Designing a nanobody against an archaeal GINS protein

The most distinctive residue of this site was a glutamate, a charged side chain set among the leucines and valines of a largely helical surface. It belonged to our target, a GINS subunit domain-containing protein from Candidatus Woesearchaeota. All structures and binding outcomes here were computed, and none was measured.

The target sequence was: MTEDDIAKQMKGLIQKYSLPSFKDLDNEFEVGAVETPCSSLLSSVRNKMIERVGYFIKVLDDLLYRPDNSYANMHEVQGFSESERKSLFHLYKKLILLDRTSLELNLLLDEKQDADFIKRLFDVWQDVKPELLELVRKMKHVWENDETQDDTATYFT

The starting nanobody was: QVQLQESGGGSVQPGGSLTLSCAASGYTDDIFIMGWFRQAPGKENEGVAAIGILLGSKTYADSVKGRFTISRDNAKDTVYLRMNSLKPEDTAIYYCASKELFPYRTREYDYWGQGTQVTVSS

Counting sequentially along each chain, without antibody numbering, that glutamate was Glu131. The binder's CDR2 loop hydrogen-bonded to it, CDR1 lay against target Asp127 and Val128, and CDR3 reached target Lys94. Each step changed the best design so far, which we call the template.

1. With S57N, predicted binding was reduced. Binder Ser57 had rested on target Pro130 and hydrogen-bonded to Glu131. Asparagine's longer side chain may have fitted poorly there, but the variant gave no reliable pose to inspect.

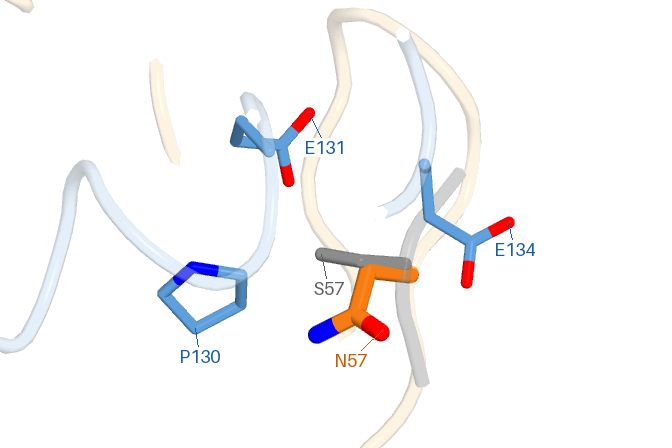
S57N is shown with the old side chain gray, the new one orange, and target Pro130, Glu131 and Glu134 blue. These views use one predicted model apiece and draw its polar contacts as dashes; a bond that most other predictions lack is treated as absent in the text.

2. F32L/K99A/L101I/F102P made predicted affinity fall sharply. Binder Phe32 had covered target Asp127, Val128 and Glu131, binder Lys99 had formed a salt bridge with Asp127, and binder Leu101 and Phe102 had leaned on target Lys94. Alanine could not keep that bridge, but with several changes and no trustworthy pose, the cause stayed open.

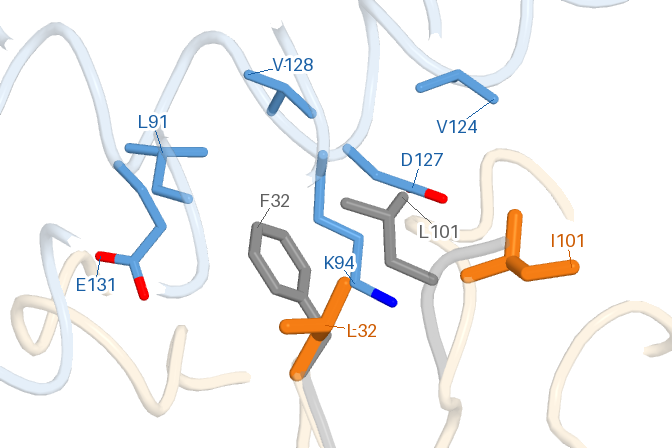
L101I and F32L are overlaid on the earlier pose, near target Lys94, Asp127 and Val128.

3. F32G/L54G/L101Y/R107F was predicted to be harmful. The glycines removed the ring of binder Phe32 and the side chain of binder Leu54, which had met target Ser87 and Leu91. Lost hydrophobic contact was a plausible cause, though the variant could not be placed with confidence.

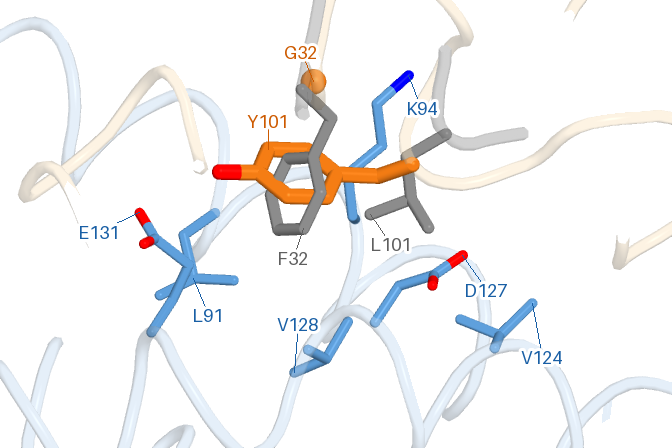
L101Y and F32G appear beside target Lys94, Val128 and Glu131.

4. L55M improved predicted binding and entered the template. Like the leucine, binder Met55 nestled against target Leu88, Glu131 and Leu135, with a backbone hydrogen bond to Glu131. It lost contact with target Glu134, and binder Ile53 lost its backbone bond to Glu131. Flexible methionine may have fitted this patch better, but the contacts did not explain the gain.

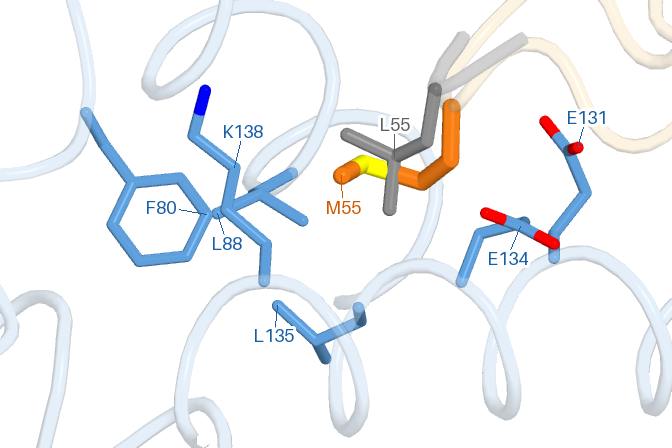
L55M is drawn among target Phe80, Leu88, Glu131 and Leu135.

5. Predicted affinity rose with L54T/S57A/T106L/R107G, and all four changes were carried forward. Binder Thr54 added contact with target Leu88 and Glu131, while binder Ala57 gave up serine's side-chain bond to Glu131 but kept a backbone one. Binder Leu106 settled against target Arg120 and Asp123, which threonine had only grazed, and binder Gly107 traded a salt bridge with Asp123 for a backbone hydrogen bond. Closer packing may have outweighed the lost polar contacts, though no single change could take the credit.

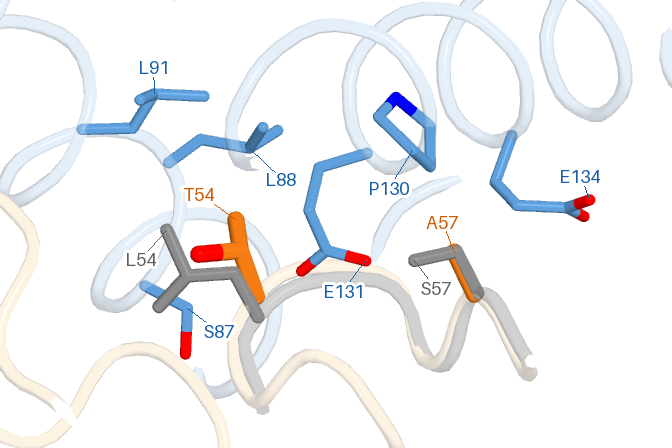
L54T and S57A are shown with target Ser87, Leu88, Pro130 and Glu131.

6. F32Y/K99R was expected to reduce affinity greatly. Binder Tyr32 kept phenylalanine's neighbours, and binder Arg99 formed a salt bridge with target Asp123 as well as Asp127. The contacts looked richer, so they did not account for the drop. Burying a hydroxyl or accommodating a bulkier charged group may have been costly.

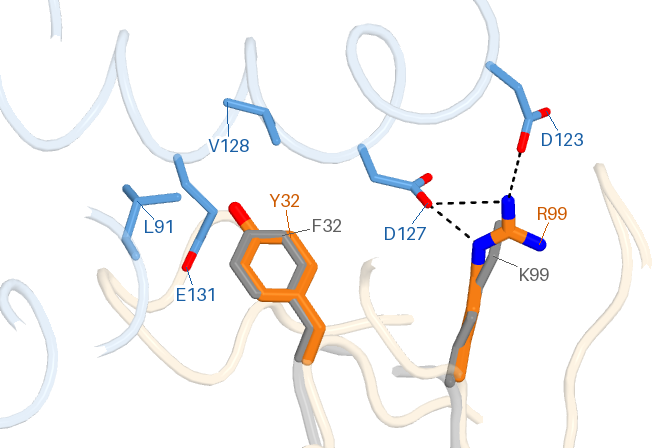
F32Y and K99R face target Leu91, Asp123 and Asp127.

7. After K99F/L101N, predicted binding was much reduced, and the pose was uncertain. Phenylalanine could not replace binder Lys99's charge opposite target Asp127, and a polar amide arrived where binder Leu101 had touched target Val124 and Val128. Either mismatch could have mattered.

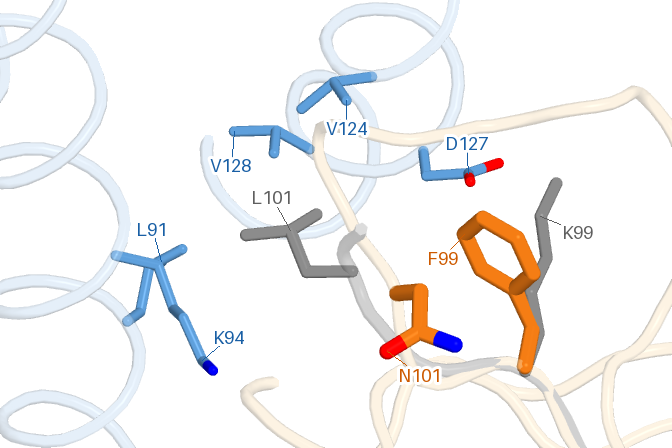
L101N and K99F are laid onto the earlier pose, beside target Val124, Asp127 and Val128.

8. G52S was predicted to be very harmful. Binder Gly52 had only brushed target Glu131, yet the serine variant had no dependable pose. Perhaps there was no room for a side chain, or CDR2 needed a backbone shape that glycine adopts most easily.

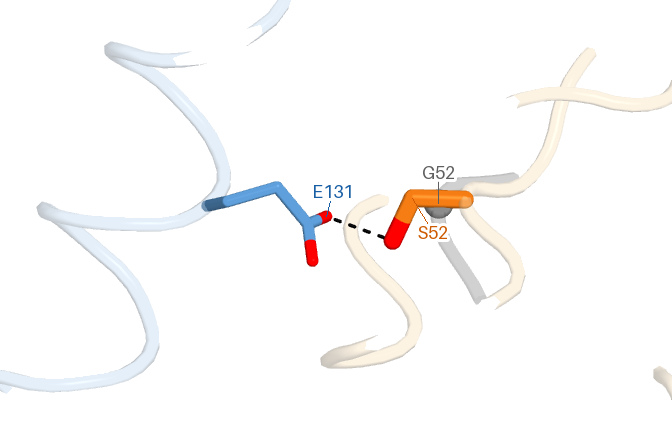
G52S is shown next to target Glu131.

9. L101V/Y104R was expected to enhance affinity and became the template. Binder Val101 stayed on target Lys94 but let go of Val124 and Val128, while binder Thr54 slipped off target Leu91. Neither tyrosine nor arginine at binder position 104 touched the target consistently. The contacts thus offered no clear reason for the gain.

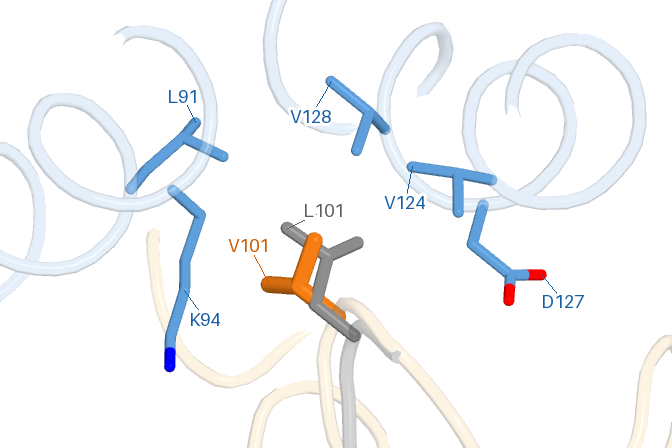
L101V appears with target Lys94, Val124 and Val128.

10. With I33N/G52K/I53L/P103D, predicted affinity fell steeply, and no convincing pose emerged. Binder Ile33 had pressed on target Asp127, whereas the other three residues had made only glancing contact. Step 8 made the loss of binder Gly52 a likely contributor, without clearing the other changes.

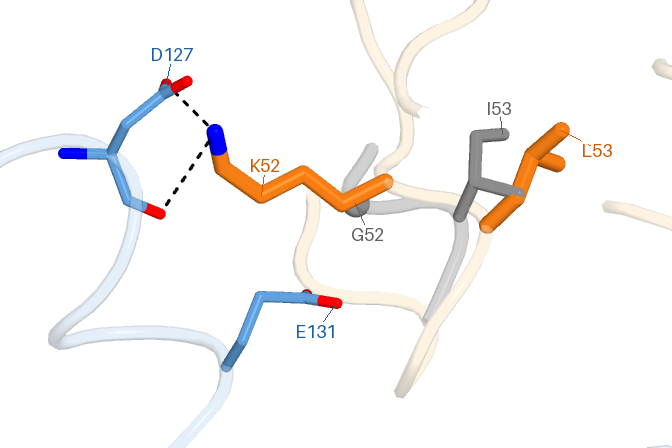
G52K and I53L are drawn near target Asp127 and Glu131.

11. D29E/I53V/F102L/P103V strongly reduced predicted binding. Binder Phe102 had spanned target Lys94, Leu97, Leu98, Arg120 and Val124, but leucine reached only Leu97 and Leu98. The other changed positions were marginal to the interface before and after, so the missing ring was the leading suspect.

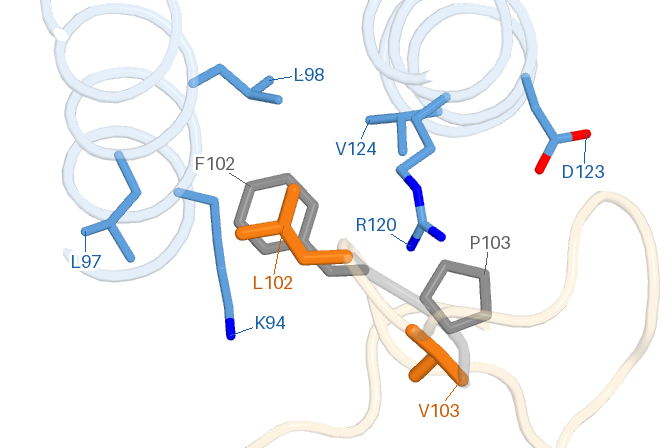
F102L and P103V sit beside target Leu97, Leu98, Arg120 and Val124.

12. V101E was predicted to be harmful. Binder Glu101 gained a hydrogen bond to target His90 and a backbone bond to Lys94. However, binder Asp30 lost its salt bridge with that lysine, and binder Phe102 lost touch with target Val124. The new acid may have cost its neighbours more than it contributed.

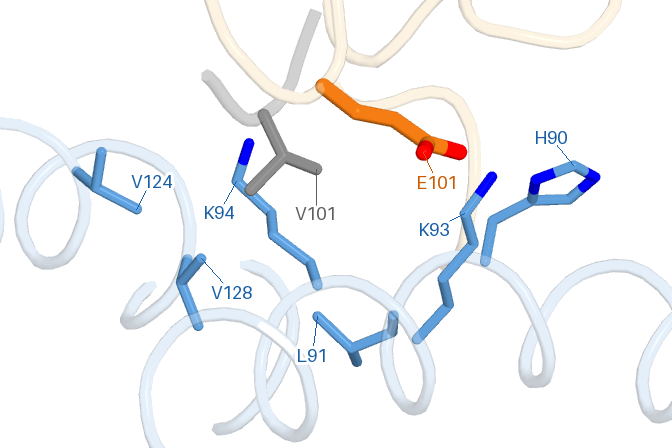
V101E is shown with target His90, Lys94 and Val124.

13. Predicted binding was greatly reduced by I33V/I53A/K99R/L106F. Binder positions 33 and 53 kept their contacts, binder Arg99 again paired with target Asp123 and Asp127, and binder Phe106 lost leucine's contact with target Lys119. Sharing K99R with step 6 cast suspicion on the arginine, although neither step isolated it.

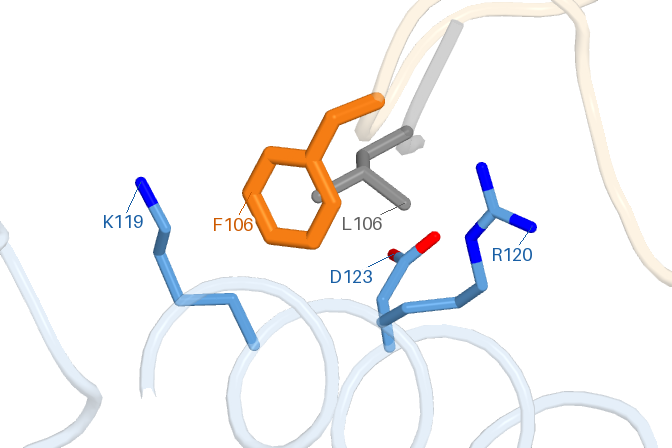
L106F faces target Lys119, Arg120 and Asp123.

14. F32Y/L106T brought a large fall in predicted affinity. Binder Tyr32 added contact with target Lys94, while binder Asp30 lost its salt bridge there. Binder Thr106 held only target Asp123, giving up Lys119 and Arg120, and binder Phe102 left target Val124. The added hydroxyl, the smaller side chain at 106, or both could have been responsible.

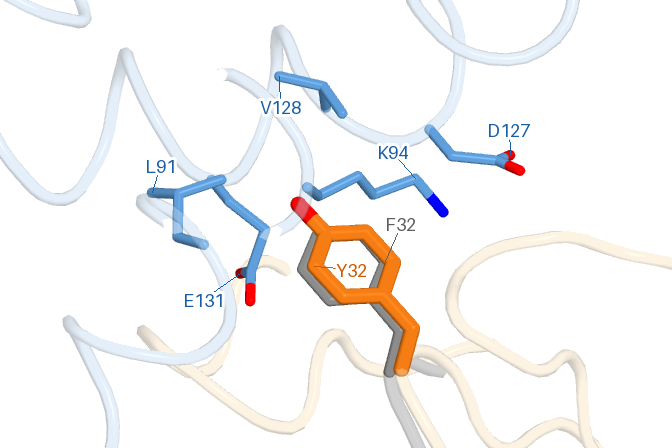
F32Y is drawn among target Leu91, Lys94, Asp127 and Glu131.

15. I53M/M55F/E100G/V101L was expected to reduce affinity. Binder Met55 had by then extended to target Phe80, Glu134 and Lys138, and phenylalanine lost these while picking up Glu84. Binder Leu101 regained target Val124 and Val128, and binder positions 53 and 100 stayed peripheral. A rigid ring may have suited position 55 less well, but undoing L101V could also have mattered.

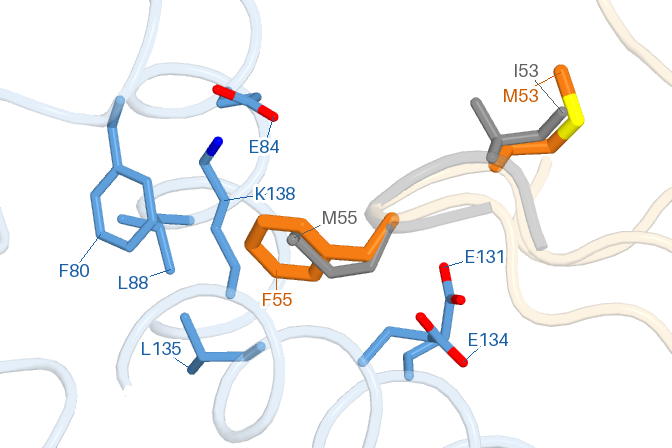
M55F and I53M appear with target Phe80, Glu84, Leu88 and Lys138.

The best design was the template from step 9, carrying L54T/L55M/S57A/L101V/Y104R/T106L/R107G. Its predicted binding was much improved over the start, and its interface was modelled with confidence.

Its sequence was: QVQLQESGGGSVQPGGSLTLSCAASGYTDDIFIMGWFRQAPGKENEGVAAIGITMGAKTYADSVKGRFTISRDNAKDTVYLRMNSLKPEDTAIYYCASKEVFPRRLGEYDYWGQGTQVTVSS

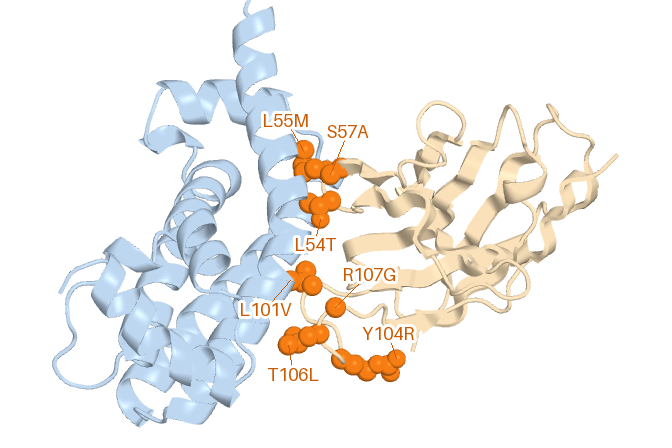
The whole final complex shows the target in pale blue and the binder in pale orange, with side chains that differ from the start as orange spheres.

So what did this target want? In CDR2, the predictions favored backbone hydrogen bonds to target Glu131 from binder Thr54, Met55, Gly56 and Ala57. They preferred glycine at 52, a small residue at 57, and a long, flexible hydrophobic side chain at 55, reaching target Phe80, Leu88 and Leu135.

In CDR1 and CDR3, the favored design had two phenylalanine anchors: binder Phe32 over target Leu91 and Val128, and binder Phe102 over target Leu97, Leu98 and Val124. Salt bridges joined binder Lys99 to target Asp127 and binder Asp30 to target Lys94. Aliphatic side chains filled in, with binder Ile33 on target Asp127, binder Val101 on target Lys94, and binder Leu106 along target Lys119, Arg120 and Asp123, beside the backbone bond from binder Gly107.

Single changes argued against binder serine at 52, asparagine at 57 and glutamate at 101. Less directly, from combined changes, the predictions disfavored tyrosine at 32, replacing Lys99 or Leu106, and removing either anchoring ring. They also gave no reason to chase extra polar bonds, since several variants gained them while predicted affinity fell.